# Designing a nanobody against a DUF1330 protein

A lysine projecting from a helix sits at the centre of this site on a DUF1330 domain-containing protein from Pseudomonadota. The binder is a 114-residue nanobody (VHH). All structures and binding effects here are computed, not measured.

Target sequence: MTAFYIGQHEIDDEAAFADYLKQTRPFIEKHGGRYLTKAGTHEMLEGPRPSRVVVVEFPSKRAIKDWYNDPGYRPLIAKRHAAARSVMIAVEGQ

Starting binder: QVQLQESGGGLVQAGGSLRLSCAASGSLSSSDIVGWYRQAPGKQREFVAISIDGELYYAGSVKGRFTISRDNAKNTVYLQMNSLEPEDTAVYYCNVMQGSKDYWGQGTQVTVSA

Folding the sequences together gives this model.
Amino acid sequence: MTAFYIGQHEIDDEAAFADYLKQTRPFIEKHGGRYLTKAGTHEMLEGPRPSRVVVVEFPSKRAIKDWYNDPGYRPLIAKRHAAARSVMIAVEGQ
Amino acid sequence: QVQLQESGGGLVQAGGSLRLSCAASGSLSSSDIVGWYRQAPGKQREFVAISIDGELYYAGSVKGRFTISRDNAKNTVYLQMNSLEPEDTAVYYCNVMQGSKDYWGQGTQVTVSA
């Protein structure tokens, strides 16, 4: 039932990405997201290192999709695309 | 409601340093987003520095010269500004975001003379 959003970002424009993160926080909280990881602490066991990795717990995978499709969040996707190259994943927890 | 009061601005010669302080009337927690913005005359307010999720982000024009920090026990946010340039002249605003609530100070003037 619980699900996880995993974000991996290669930041191209630090100031723009910071603005995106600030504006995005209310939408993640609106949909029940809770940050589980301390950003900036990832260490690579293998493979290329992304600039930022975050794990956010949500009440369901549906909640993650509802956040991603929230009309207020949709314009922020364009901001993120301008600032970073991202891999964004939704996965169910046990 | 959080009220923010900036201090530490003033007139300084190029190459000098200033430390800005922002006193918050309410408690700050590690989950709060804290930042500094600035506005030069006739220009839009621009991002300077932010502390979010344990990460620090800076505008390219100030990176390496400015440092944001916070002391949650004192409910205070700081901006250490080194190697100041005339282009840094602006009103500097403290910003705190708690959840979805966004709070701004009234600003403090920083003037850097050549």

Numbering is sequential along each chain, without an antibody scheme. Initially, the target's Lys22 forms a salt bridge with binder Asp102, hydrogen-bonds to Tyr37 and Asn95, and lies against Ile33, Ile50 and Met97. Every mutation is in the binder, and each mutant is compared with its parent, the best design so far.

## Tyr58Phe

Q: How would you characterise the impact of Tyr58Phe on the bound state?

A: Its predicted stability is essentially unaltered. Either ring at this CDR2 position only grazes target Glu14 and Ala15, so the hydroxyl seems dispensable. The parent stays.

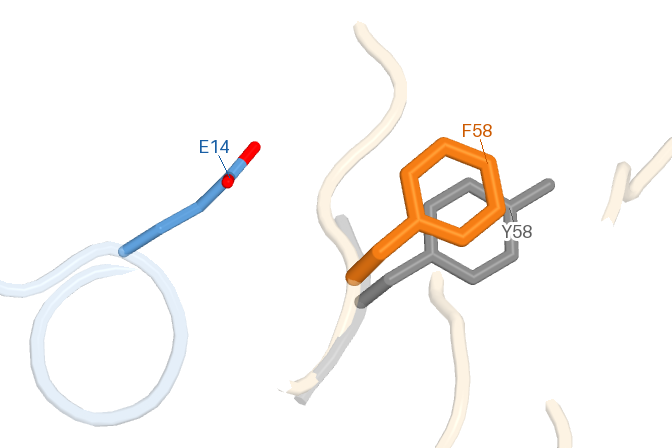
Tyr58Phe near target Glu14, with the old side chain gray, the new one orange and target residues blue. Dashes in these pictures mark polar contacts in a single prediction; the text follows the consensus of the predictions, so the two can differ.

## Asp53Ile

Q: What consequence does Asp53Ile have for binding?

A: Predicted binding hardly changes. In CDR2, Asp53 forms salt bridges with target Arg25 and Arg52, whereas isoleucine simply rests against Arg25. Nonpolar contact may offset the lost charge pairing. Aspartate is retained.

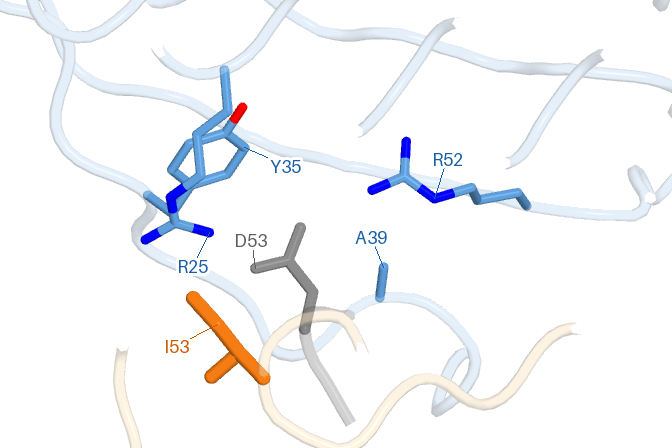
Asp53Ile with target Arg25, Tyr35, Ala39 and Arg52.

## Ile50Gln

Q: What's the effect of Ile50Gln on binding?

A: Negative, by prediction. Ile50 in CDR2 lies against target Lys22. Glutamine instead touches target Ala18 and hydrogen-bonds to its backbone, which probably fails to repay the cost of taking an amide out of water. Isoleucine stays.

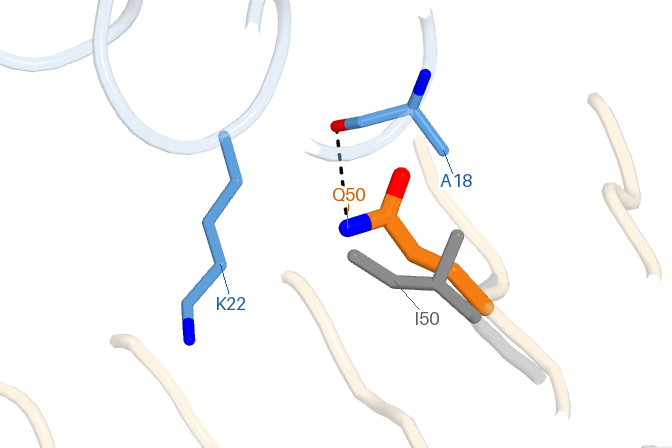
Ile50Gln with target Ala18 and Lys22.

## Asp53Glu

Q: Imagine a binder differing from the parent only by Asp53Glu. How would its affinity compare?

A: Expected affinity is comparable. The longer acid keeps the salt bridge to target Arg25, loses the one to Arg52 and reaches Tyr35. The exchange appears even, and the parent stands.

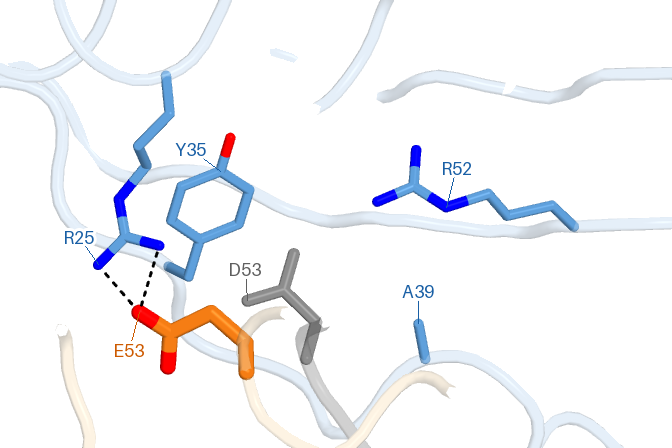
Asp53Glu with target Arg25, Tyr35, Ala39 and Arg52.

## Ile52Thr

Q: How does Ile52Thr affect the bound state?

A: It is predicted to be greatly destabilised. The parent's Ile52, in CDR2, meets target Leu21, but the mutant cannot be placed reliably on the target. Threonine is smaller and more polar, suggesting that this position needs hydrophobic bulk. The mutation is dropped.

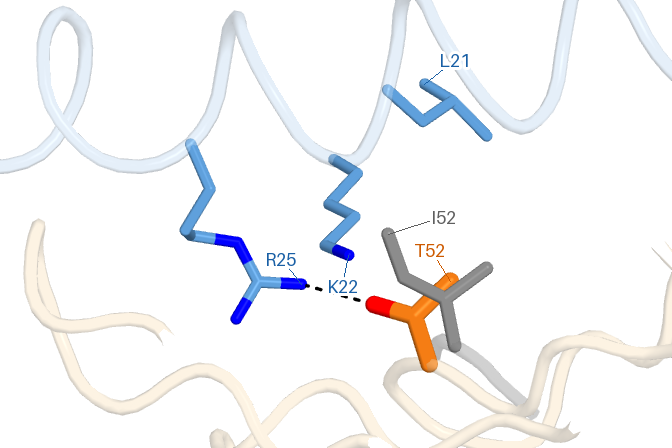
Ile52Thr with target Leu21, Lys22 and Arg25.

## Ser100Ala

Q: What follows for binding from Ser100Ala?

A: Next to nothing, in the prediction. Both small side chains sit against target Pro26 from CDR3, a contact that needs no hydroxyl. Binder Tyr57 also picks up target Phe17, without evident benefit. Serine remains.

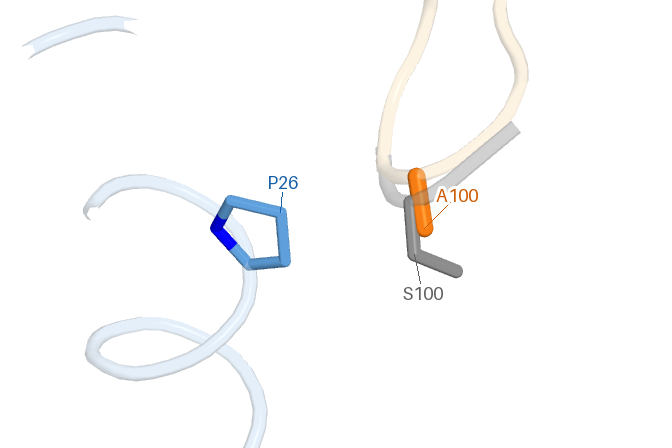
Ser100Ala beside target Pro26.

## Ile33Lys

Q: What's the effect of Ile33Lys on binding?

A: Negative, and the predicted loss is large. Ile33 in CDR1 nestles against target Lys22 and Arg25, whose long stems offer nonpolar surface. Lysine would bring a positive charge beside theirs, plausibly explaining why no dependable binding arrangement emerges. The parent is kept.

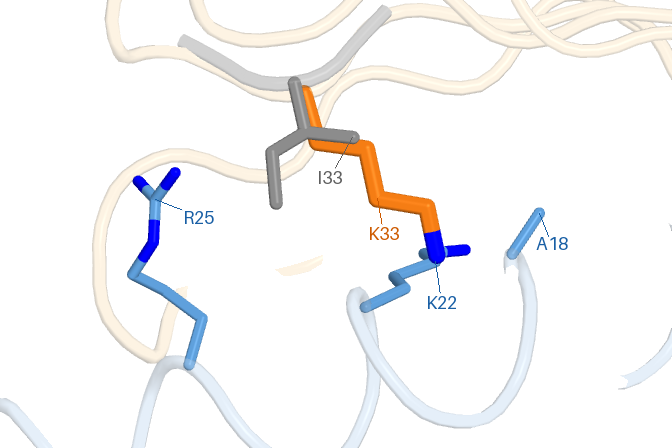
Ile33Lys laid onto the parent's pose, with target Ala18, Lys22 and Arg25.

## Tyr57Leu

Q: Suppose the only change is Tyr57Leu. How would affinity compare?

A: Predicted affinity is higher. Tyr57 in CDR2 touches target Glu14, Ala18 and Leu21, and leucine keeps Glu14 and Ala18. Meanwhile, binder Asp53 gains a backbone-to-backbone hydrogen bond with target Ala39, and framework Lys63 settles against target Glu14. The smaller side chain may let the loop seat better. This mutant becomes the parent.

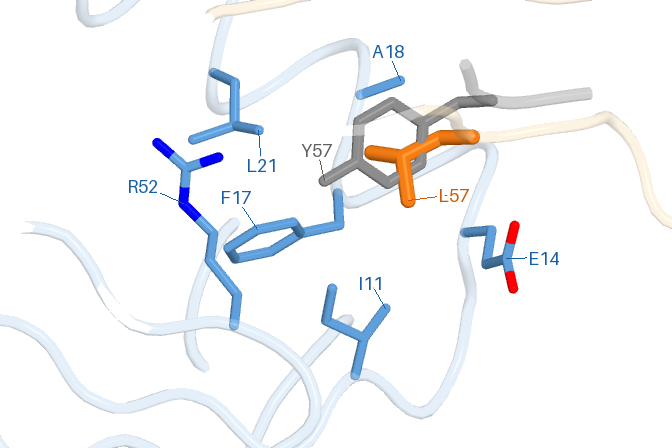
Tyr57Leu with target Ile11, Glu14, Phe17, Ala18, Leu21 and Arg52.

## Glu55Leu

Q: How would you describe the impact of Glu55Leu on the bound state?

A: The modelled bound state is stabilised. In the parent, Glu55 of CDR2 touches target Ala39, while leucine leans on target Arg52. Shedding a charge that makes no salt bridge may ease burial of this part of the loop. Leu55 is carried forward alongside Leu57.

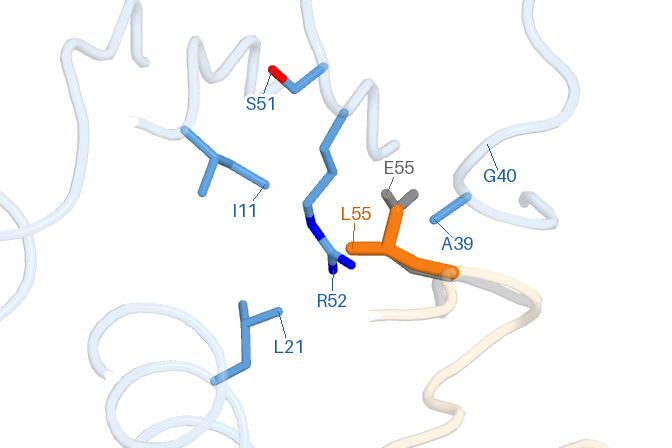
Glu55Leu with target Ile11, Leu21, Ala39, Gly40, Ser51 and Arg52.

## Asp53Pro

Q: What consequence does Asp53Pro have for binding?

A: Binding is expected to weaken. Aspartate's salt bridge to target Arg25 and backbone bond to Ala39 give way to contact with Tyr35 and a backbone hydrogen bond to Arg52.

The changes spread. Binder Phe47, Gly54 and Leu55 gain contacts with target Glu14, Thr37 and Ile11, respectively, while binder Tyr58 loses its backbone bond to Glu14 and Lys63 its packing there. Since isoleucine was tolerated earlier, proline's rigid backbone and missing amide hydrogen are likelier causes than lost charge. Aspartate stays.

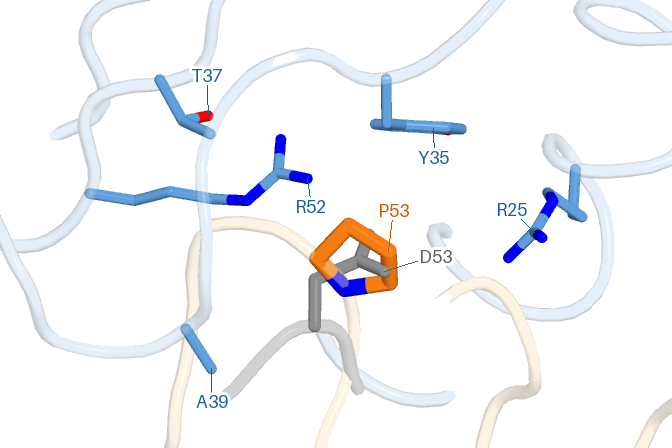
Asp53Pro with target Arg25, Tyr35, Thr37, Ala39 and Arg52.

## Asp102Gln

Q: What verdict sums up the effect of Asp102Gln?

A: Negative, with a steep predicted drop. Asp102 in CDR3 supplies the salt bridge to target Lys22, and with glutamine no trustworthy complex is found. A neutral amide cannot balance the lysine's charge, which probably matters for a residue so surrounded by binder. The mutation is discarded.

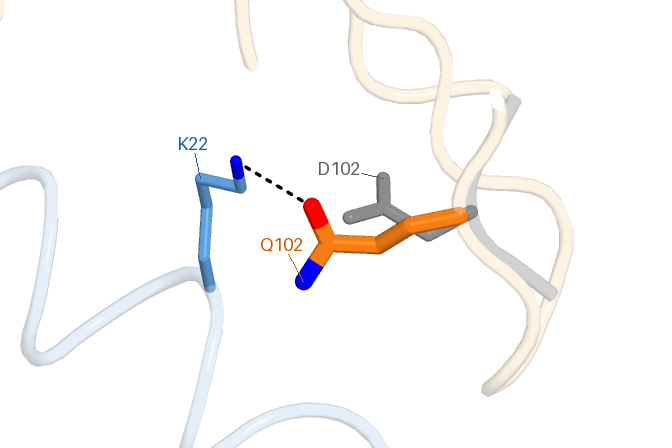
Asp102Gln beside target Lys22.

## Tyr58Phe, with Leu55 and Leu57

Q: Imagine adding only Tyr58Phe to the present parent. How would affinity compare?

A: It is predicted to be roughly unchanged. Residue 58 now hydrogen-bonds to target Glu14 through its backbone, which either amino acid can do. Binder Leu55 adds a backbone bond with target Ala39, to little apparent effect. Tyrosine is retained.

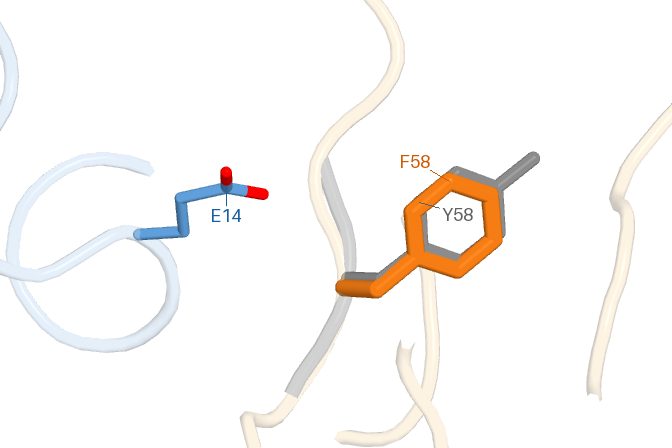
Tyr58Phe beside target Glu14.

## Leu55Thr

Q: What does Leu55Thr do to the bound state?

A: Its computed stability is about the same. Leucine's packing against target Arg52 becomes a hydrogen bond, the backbone bonds to target Ala39, and binder Asp53 regains its salt bridge with Arg52. That both residues serve suggests the earlier gain owed more to removing glutamate than to leucine specifically. Leucine stays.

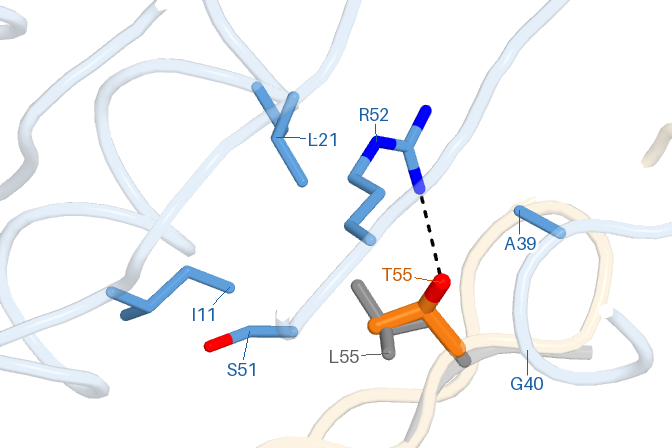
Leu55Thr with target Ile11, Leu21, Ala39, Gly40, Ser51 and Arg52.

## Ile50Val

Q: What does Ile50Val mean for binding?

A: No real change is predicted. In this parent Ile50 only brushes target Ala18, as does valine. Taken with the glutamine mutant, this suggests that nonpolar character matters more here than exact size. The parent stands.

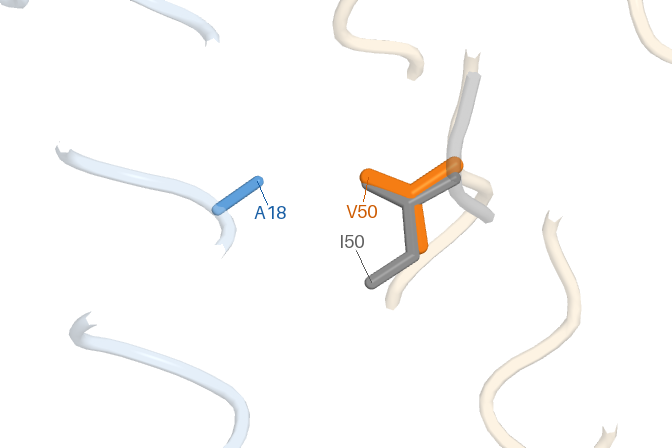
Ile50Val beside target Ala18.

## Ser100Ala, with Leu55 and Leu57

Q: What's the effect of Ser100Ala on this parent?

A: Neutral, according to the prediction. Alanine again preserves the contact with target Pro26, so the hydroxyl seems to add little. Serine is kept.

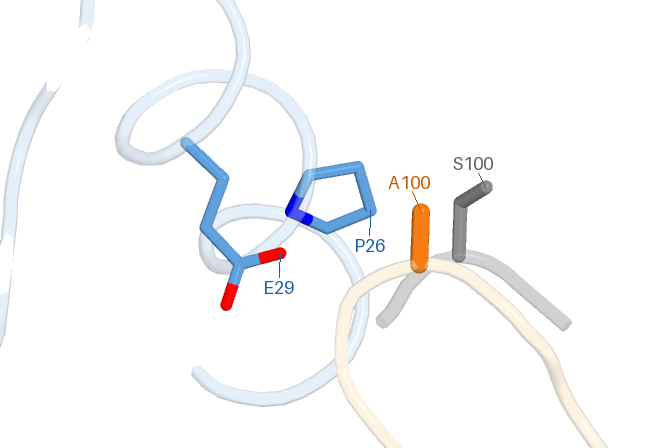
Ser100Ala with target Pro26 and Glu29.

## Leu57Tyr

Q: Picture the parent with Leu57Tyr as its sole change. How would affinity compare?

A: Expected affinity is far lower. Leucine now touches target Glu14, Phe17 and Ala18, and tyrosine loses Phe17. Binder Asp53 trades its backbone bond with target Ala39 for a salt bridge with Arg52, binder Leu55 moves from target Arg52 to Gly40, and binder Lys63 stops packing against Glu14. The bulky ring seems to unseat the loop, undoing the contacts that arrived with leucine. Leu57 remains.

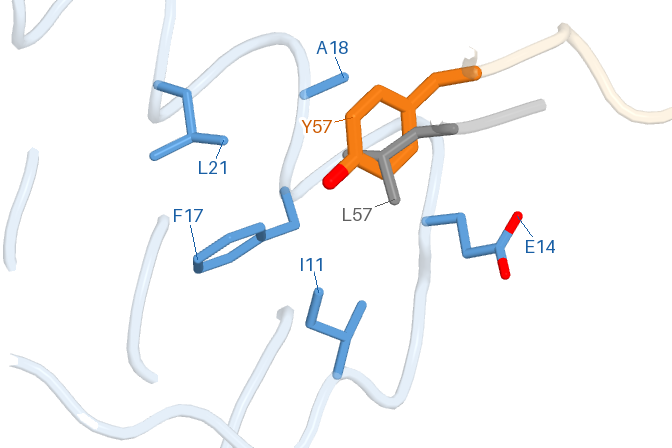
Leu57Tyr with target Ile11, Glu14, Phe17, Ala18 and Leu21.

## Ile52Leu

Q: How would you characterise the impact of Ile52Leu on the bound state?

A: It is predicted to be stabilised. The side chain shifts from target Leu21 to Ala39. Binder Asp53 gives up its Arg25 salt bridge and backbone pairing with Ala39, but lies against target Lys38 and makes a different hydrogen bond to the Ala39 backbone. Binder Tyr37 regains its bond to target Lys22, while Leu55 leaves target Arg52.

Leucine keeps the hydrophobic bulk that threonine lacked, and its different branching may fit CDR2 better against the target's loop. This mutant becomes the parent.

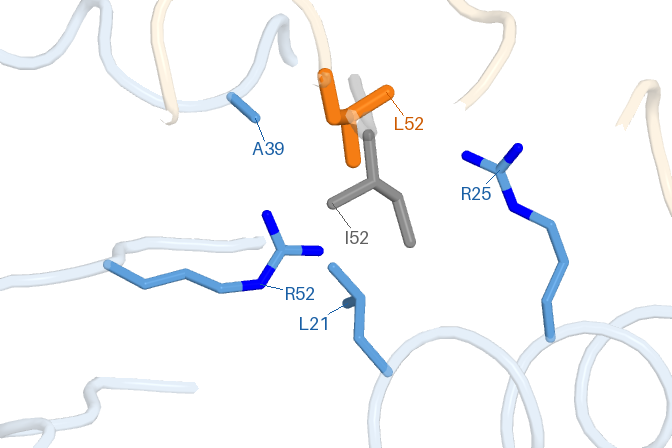
Ile52Leu with target Leu21, Arg25, Ala39 and Arg52.

## What this target wants from a binder

The best design overall is Ile52Leu/Glu55Leu/Tyr57Leu. It has a confidently modelled interface and is predicted to bind far better than the starting nanobody.

Final binder: QVQLQESGGGLVQAGGSLRLSCAASGSLSSSDIVGWYRQAPGKQREFVAISLDGLLLYAGSVKGRFTISRDNAKNTVYLQMNSLEPEDTAVYYCNVMQGSKDYWGQGTQVTVSA

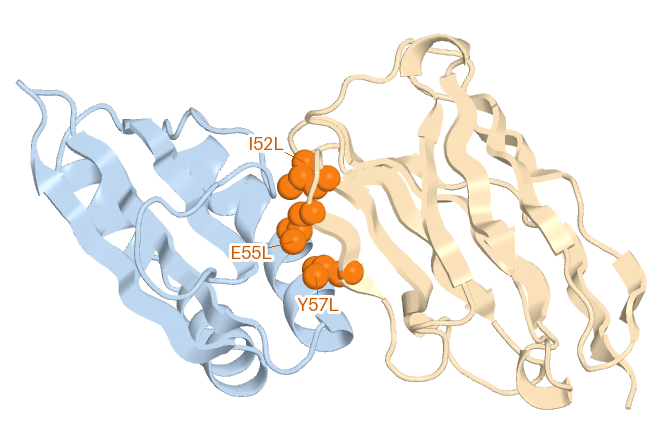
The final complex, target pale blue and binder pale orange, with side chains that differ from the start as orange spheres.

Around target Lys22, the predictions favor an acid at binder position 102 and a hydrophobic residue at 33, which also meets target Leu21 and Arg25. Binder Tyr37, Asn95 and Met97 complete the lysine's surroundings, though they were never varied.

In CDR2, they favor aliphatic side chains: leucine at 57 against target Glu14 and Ala18, leucine at 52 against Ala39, and isoleucine or valine at 50 near Ala18. Position 55 does well uncharged, with leucine or threonine. There is latitude at 58 (tyrosine or phenylalanine), at 100 (serine or alanine) and, at least in the starting design, at 53, where salt bridges to the target's arginines appear optional.

The predictions weigh most heavily against neutralising Asp102, placing a positive charge at 33, putting a small polar residue at 52 or restoring tyrosine at 57. They also disfavor glutamine at 50, proline at 53 and glutamate at 55.